# Fitting a minibinder to a charged face of a YhcH/YjgK/YiaL protein

A surface rich in charged side chains poses a difficult problem for a binder. Water already solvates these groups well, so covering them is costly unless the binder supplies suitable partners, and there is little exposed hydrocarbon to bury in compensation. The site considered here, on a YhcH/YjgK/YiaL family protein from Mycoplasmatota, mixed acids and bases with a few tyrosines, a leucine and a proline-containing loop.

Target sequence: MIVDKIKNLDYYASIHPNFKKVVEYIKNNDLLALAPGKHEVDGKEVYLLREDYNPRPLEECYFEGHQNYADIQLVLEGFEYIGYHNVDNKDNVVVTAPYNPEKDVEKYDIKHFVKVYLNQDMFALVLPQDLHMPKLTTECHTSVKKAVFKVKIK

Starting binder, a helical miniprotein of 88 residues: MSDEEELDEAIEEYERRVDRIVREKDASALMRLFQEIFDYARKFPGVVSKSTKNRMYDLYDDAMEIPADDLDEVREKVEELLEIVRNR

All structures and binding outcomes described here were computed rather than measured. Each trial altered the best design so far, called the reference, and was compared with it.

## Helix 3 and the central strand

The first trial made the substitution Y60W in binder helix 3, where the tyrosine had hydrogen-bonded to the backbone of target D52. The variant was a better predicted binder and became the reference. The tryptophan hydrogen-bonded to target E51 and lay against Y53. Its larger ring probably suited this strand by covering more surface while still offering a hydrogen-bond donor.

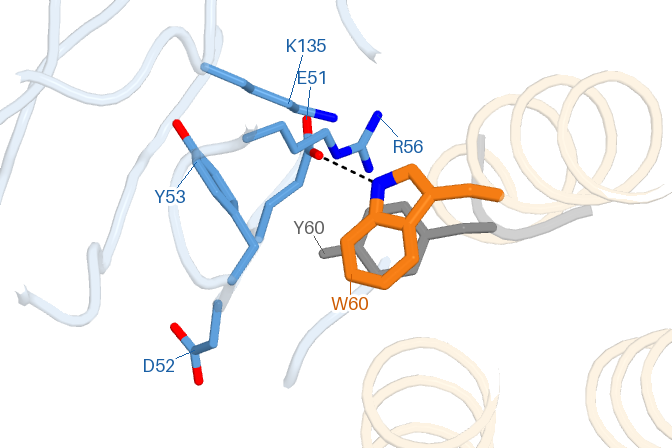
Y60W beside target E51, D52, Y53, R56 and K135, with the old side chain in gray, the new one in orange and target residues in blue. The close-ups each come from a single predicted structure, whose polar contacts are dashed; some don't hold up in repeat predictions, and the text doesn't count them.

Trial 2 combined W60K/D62E/I66Y. Besides the tryptophan, this replaced binder D62, which formed a salt bridge with target K103, and loop residue I66, whose backbone bonded to that of target K38. The variant underperformed by a wide margin in silico. K60 bonded to the D52 backbone but lost the contacts with E51 and Y53, and E62 only grazed K103. Y66 kept the backbone bond, although neighboring binder residues E65 and P67 lost contact with target L49 and K38. Removal of the indole was a plausible cause, but its share could not be separated from the others.

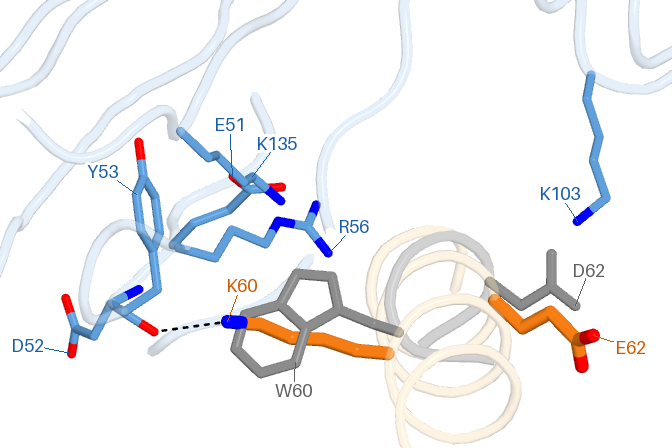
W60K and D62E, with target E51, D52, Y53, R56, K103 and K135.

## The flank around target R56 and E60

In trial 3, G46E altered a binder loop residue that had no stable contact with the target. Predicted binding was essentially unchanged, and the glycine was retained. The glutamate found no partner either, which probably explained its lack of effect.

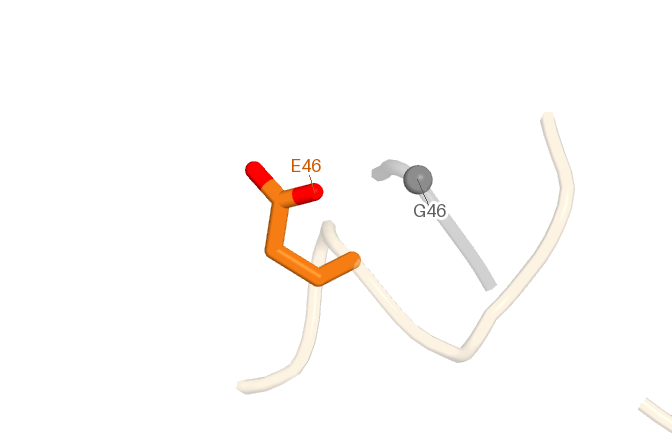
G46E, with no target residue near enough to be drawn.

Trial 4 introduced F38W in binder helix 2, where the phenylalanine rested against target R56. The variant performed like the reference in silico and was not kept. Tryptophan leaned on the same arginine and reached nothing new, so the extra aromatic surface apparently went unused.

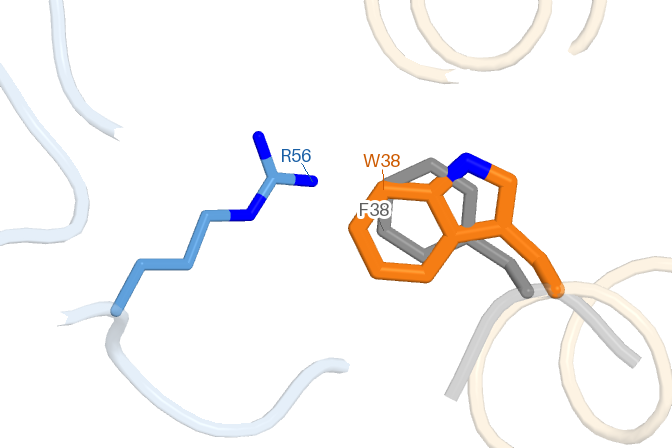
F38W beside target R56.

Trial 5 applied R42H/K53R/D61F. Binder R42 had formed a salt bridge with target E60 while lying near the like-charged R56, K53 had brushed E60, and D61 had hydrogen-bonded to target Y62. The result was a poorer predicted binder. H42 hardly reached E60, and R53 took over the salt bridge. F61 traded the hydrogen bond for contact with target K103 and V105, while binder Q35 settled against target D52. Placing a nonpolar ring among lysines may have been costly, as may the loss of R42, but neither was tested alone.

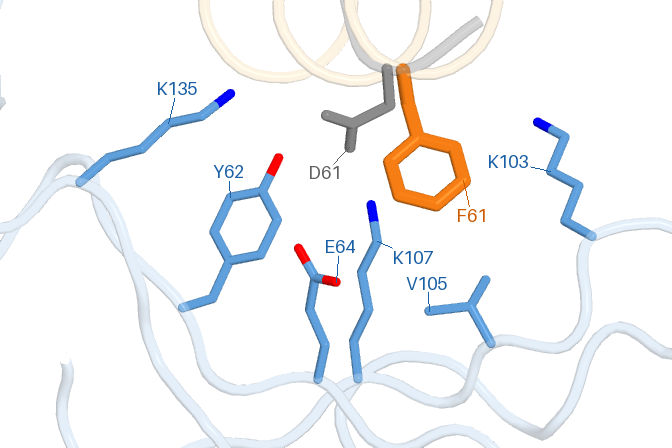
D61F among target Y62, E64, K103, V105, K107 and K135.

The substitutions of trial 6 were M31R/Y57K/D62N. Binder M31 had rested on target P36, Y57 had lain against R56 and E60 and hydrogen-bonded to the latter, and D62 had paired with K103. This design underperformed the reference in silico. R31 stayed on P36 and bonded to its backbone, K57 made only glancing contact with R56, and N62 held K103 by a hydrogen bond in place of the salt bridge. Binder Q35 and D39 gained contacts with target D52 and N54, but W60 lost its bond to E51. All the substitutions made the binder more positive, which may have been unfavorable near target R56 and K103.

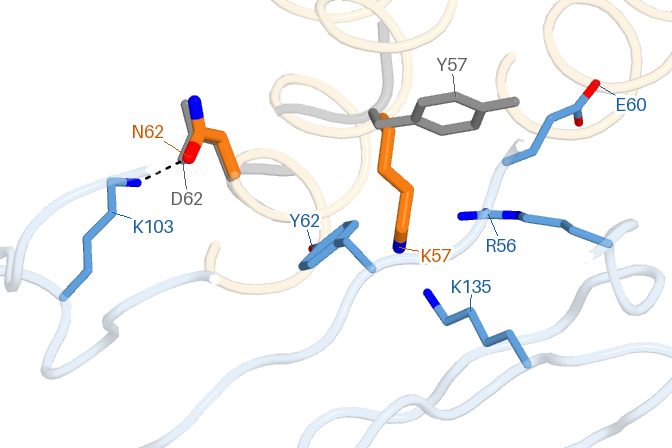
Y57K and D62N, with target R56, E60, Y62, K103 and K135.

Trial 7 made Y57S alone, removing the binder ring that lay against target R56 and E60. The variant outperformed the reference in silico and replaced it. Serine only skimmed target R56 and Y62, but in helix 2, binder Q35 now lay against D52 and D39 hydrogen-bonded to N54. A smaller side chain may have let the binder seat more comfortably. The same helix 2 contacts had appeared in the preceding lysine variant, however, so they did not by themselves ensure a gain.

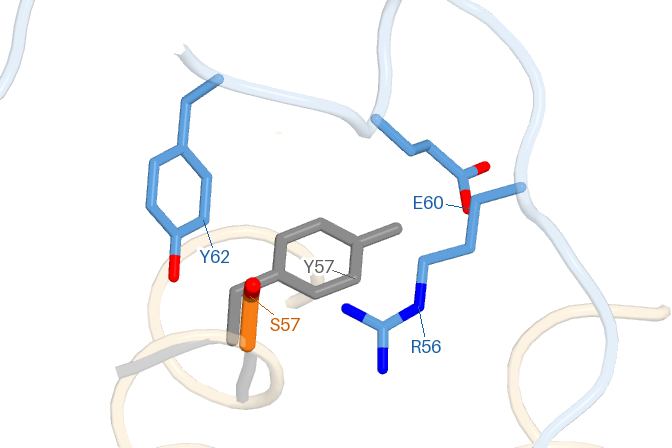
Y57S near target R56, E60 and Y62.

## Polar contacts along helices 2 and 3

Trial 8 tested R32K/K53E/D58R. In the reference, binder R32 touched target P36 and formed a salt bridge with D52, while K53 and D58 paired with target E60 and K107, respectively. The variant was a far poorer predicted binder. K32 kept only the proline contact, and neither E53 nor R58 held a partner. The hydrogen bonds from binder D39 to N54 and from W60 to E51 also disappeared. The charge reversals put an acid near an acid and a base near a base, a likely source of the damage, although the individual contributions remained unknown.

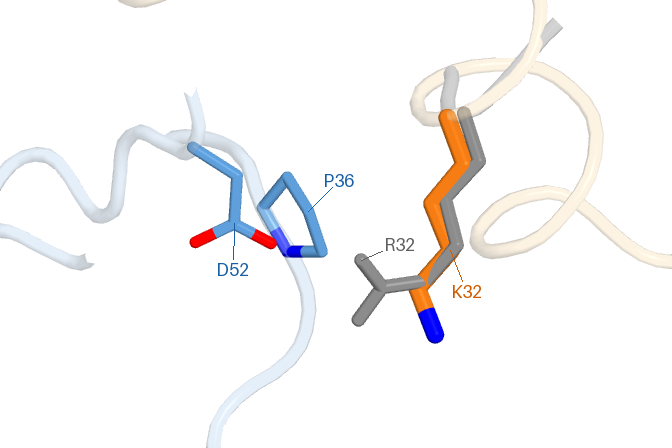
R32K beside target P36 and D52.

In trial 9, D39S shortened the binder side chain that hydrogen-bonded to target N54. Predicted binding scarcely moved, and the aspartate stayed. Serine was almost out of reach of N54, and binder Q35 lost a bond to the D52 backbone, while binder M64 gained a backbone bond with target K38. Either these changes balanced or the lost bonds were worth little.

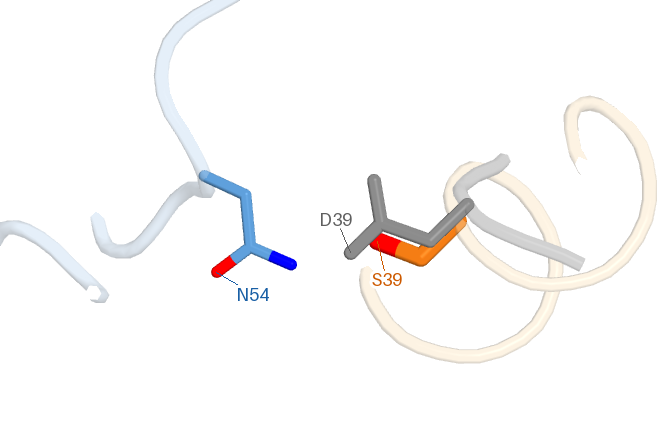
D39S next to target N54.

Trial 10 made D61S at a binder aspartate that now both hydrogen-bonded to target Y62 and paired with K107. The design was neither a better nor a poorer predicted binder, and it was set aside. Serine preserved the Y62 bond without the salt bridge, and the backbone bond between binder M64 and target K38 appeared again. A small polar group seemed sufficient here, perhaps because binder D58 could also pair with K107.

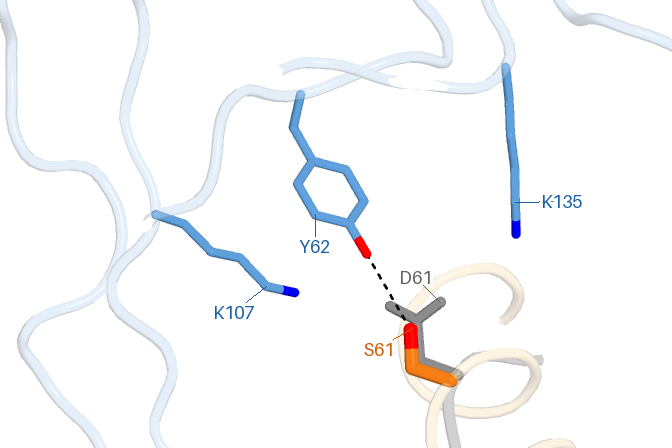
D61S with target Y62, K107 and K135.

Trial 11 introduced Q35N, where the binder glutamine lay against target D52 and bonded to its backbone. The variant matched the reference in silico and was not adopted. Asparagine made only marginal contact with D52, and binder R32 left P36. Binder W60 exchanged its hydrogen bond to E51 for close contact with E51 and K135. The glutamine's hydrogen bond therefore appeared dispensable.

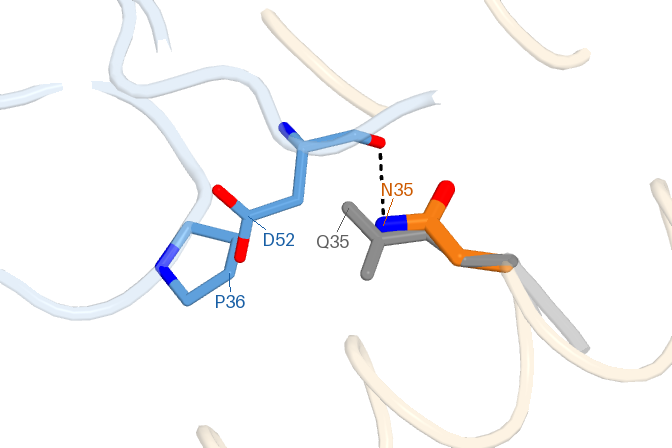
Q35N near target P36 and D52.

Trial 12 brought together S28E/Q35M/F38D, all in binder helix 2. S28 had lightly touched target A35 and P36, Q35 had engaged D52, and F38 had rested on R56. The combination was a better predicted binder and became the reference. E28 lay against A35 and P36, M35 spanned P36 and D52, and D38 formed a salt bridge with R56. Binder W60 added contact with D52, and M64 bonded to the backbone of target K38. Fuller coverage of the proline loop and a countercharge for the arginine were both reasonable explanations, but no single substitution could be credited.

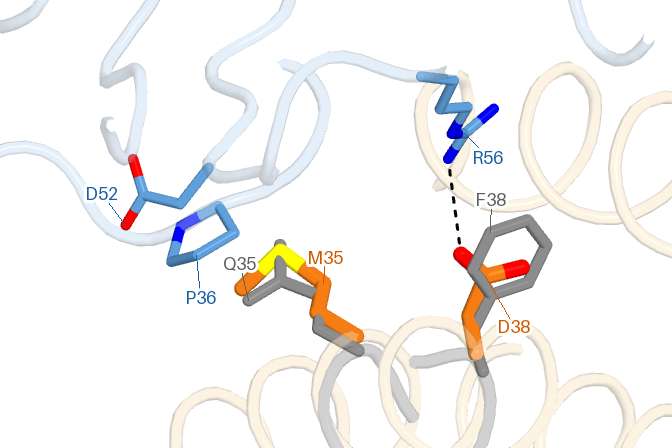
Q35M and F38D, with target P36, D52 and R56.

## The end of helix 3 and the outer scaffold

In trial 13, I66V trimmed the binder loop residue whose backbone bonded to target K38. The change was neutral in silico, so isoleucine remained. Valine made the same bond, as tyrosine had earlier, consistent with an interaction that depended little on the side chain.

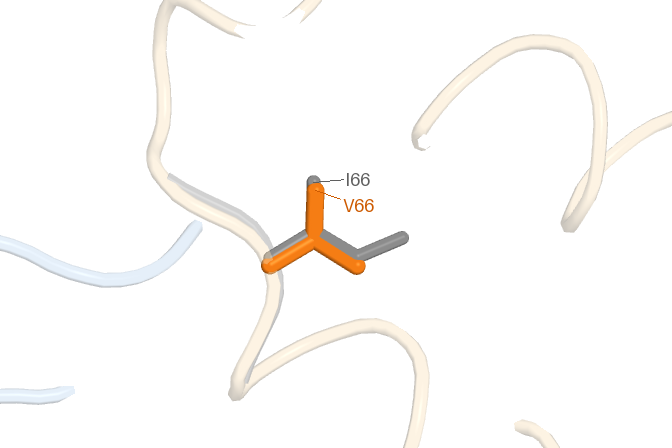
I66V, with no target residue close enough to be drawn.

Trial 14 combined E9A/M64V/I66V. Binder E9, in helix 1, had no lasting target contact, whereas M64 touched target E51 and, like I66, bonded to the K38 backbone. The variant was a comparable predicted binder and was not carried forward. A9 made no contact, and the valines preserved those of their predecessors, which probably accounted for the result. Binder E65 lost a hydrogen bond to target Y47 at no evident cost.

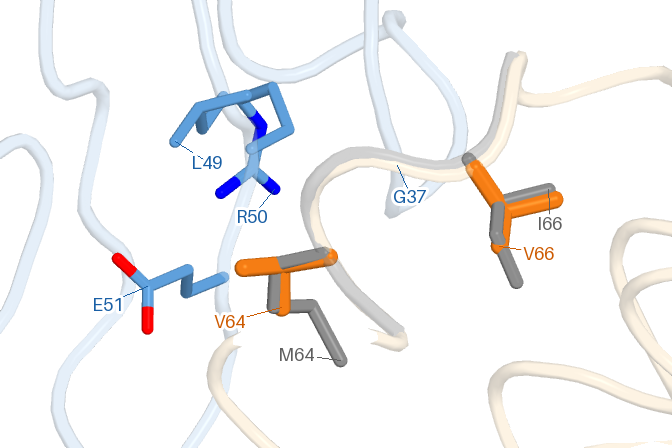
M64V and I66V, with target G37, L49, R50 and E51.

Trial 15 made I11L/I37T/R75L in binder helices 1, 2 and 4, at positions that did not engage the target. In silico the design stood level with the reference, which was kept. The new side chains likewise made no steady contact. The bond from binder D39 to target N54 was lost, again suggesting that it mattered little.

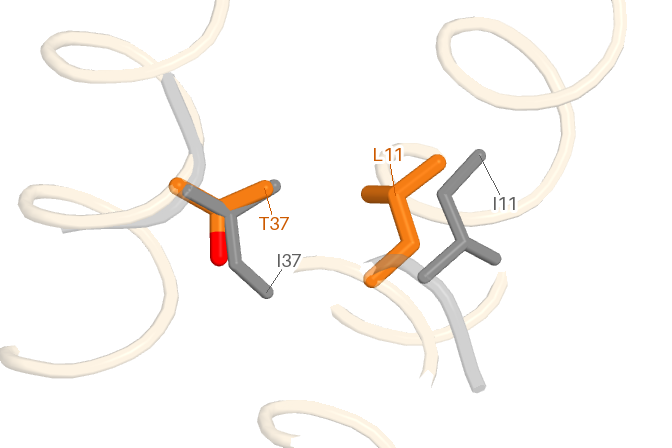
I11L and I37T, with no target residue within drawing range.

Trial 16 isolated M64V, replacing the binder methionine that touched target E51 and bonded to the K38 backbone. Predicted binding showed no clear change, and methionine was retained. Valine kept the backbone bond but this time missed E51, and binder E65 again lost its bond to Y47. The main chain seemed to matter more here than side-chain reach.

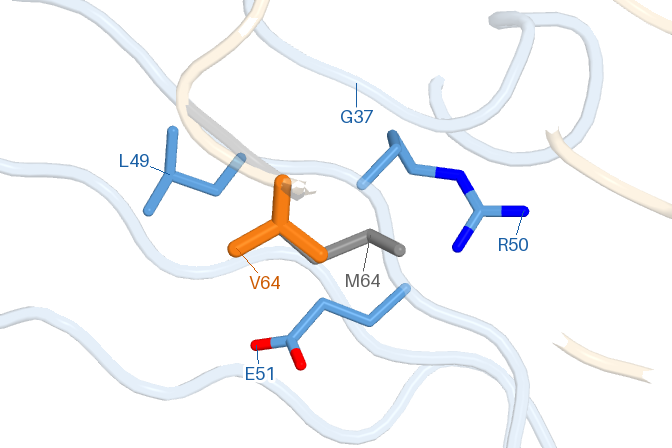
M64V near target G37, L49, R50 and E51.

In trial 17, E6M replaced a binder helix 1 glutamate that lay outside the interface. The variant performed about as well as the reference in silico and was not adopted. Methionine also stayed clear of the target, so it presumably had nothing to contribute.

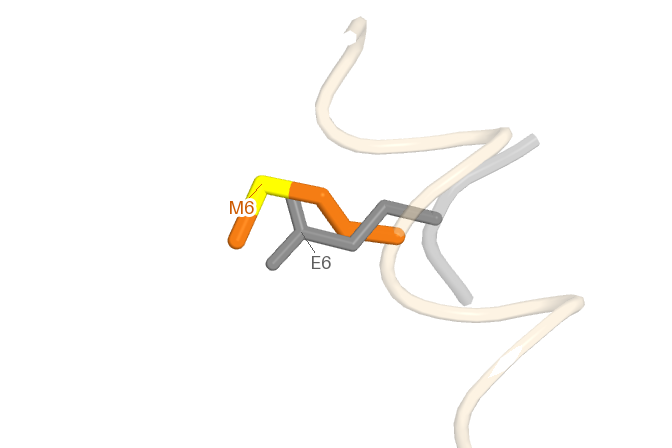
E6M, with no target residue near enough to appear.

## The assembled interface

The best design was that of trial 12, carrying S28E/Q35M/F38D/Y57S/Y60W. It was a far better predicted binder than the starting design, and its interface was modelled with confidence.

Final binder sequence: MSDEEELDEAIEEYERRVDRIVREKDAEALMRLFMEIDDYARKFPGVVSKSTKNRMSDLWDDAMEIPADDLDEVREKVEELLEIVRNR

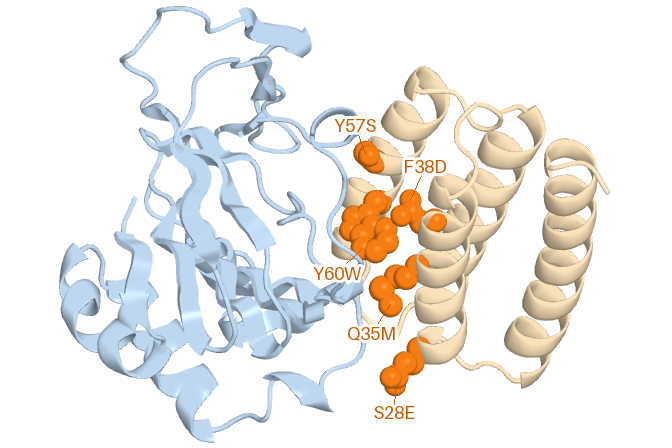
The final complex, with the target in pale blue, the binder in pale orange and side chains that differ from the start as orange spheres.

## What the target wants from a binder

The predictions favored a large aromatic side chain at binder position 60, with tryptophan covering target E51, D52 and Y53, and a small residue such as serine at position 57. Each preference was supported by a single substitution. Around target A35 and P36, they favored side chains long enough to cover the loop, supplied by binder E28, M31, R32 and M35, together with an acid at position 38 facing R56. The evidence for positions 28, 35 and 38 applied only to the group.

Complementary charges surrounded this center. Binder R32 faced target D52, R42 and K53 faced E60, D58 faced K107, and D62 faced K103. Binder residues 64, 66 and 68 bonded to target K38 through their backbones, and valine was tolerated at 64 and 66. Serine sufficed at 39 and 61, and substitutions away from the interface brought no predicted benefit.

The changes to avoid, all inferred from combined substitutions, were reversing or weakening the charge pairs, replacing the ring at position 60 with lysine, and possibly placing a bulky nonpolar group at 61. Overall, the predictions favored close coverage of the central strand and proline loop, with charges matched around the rim.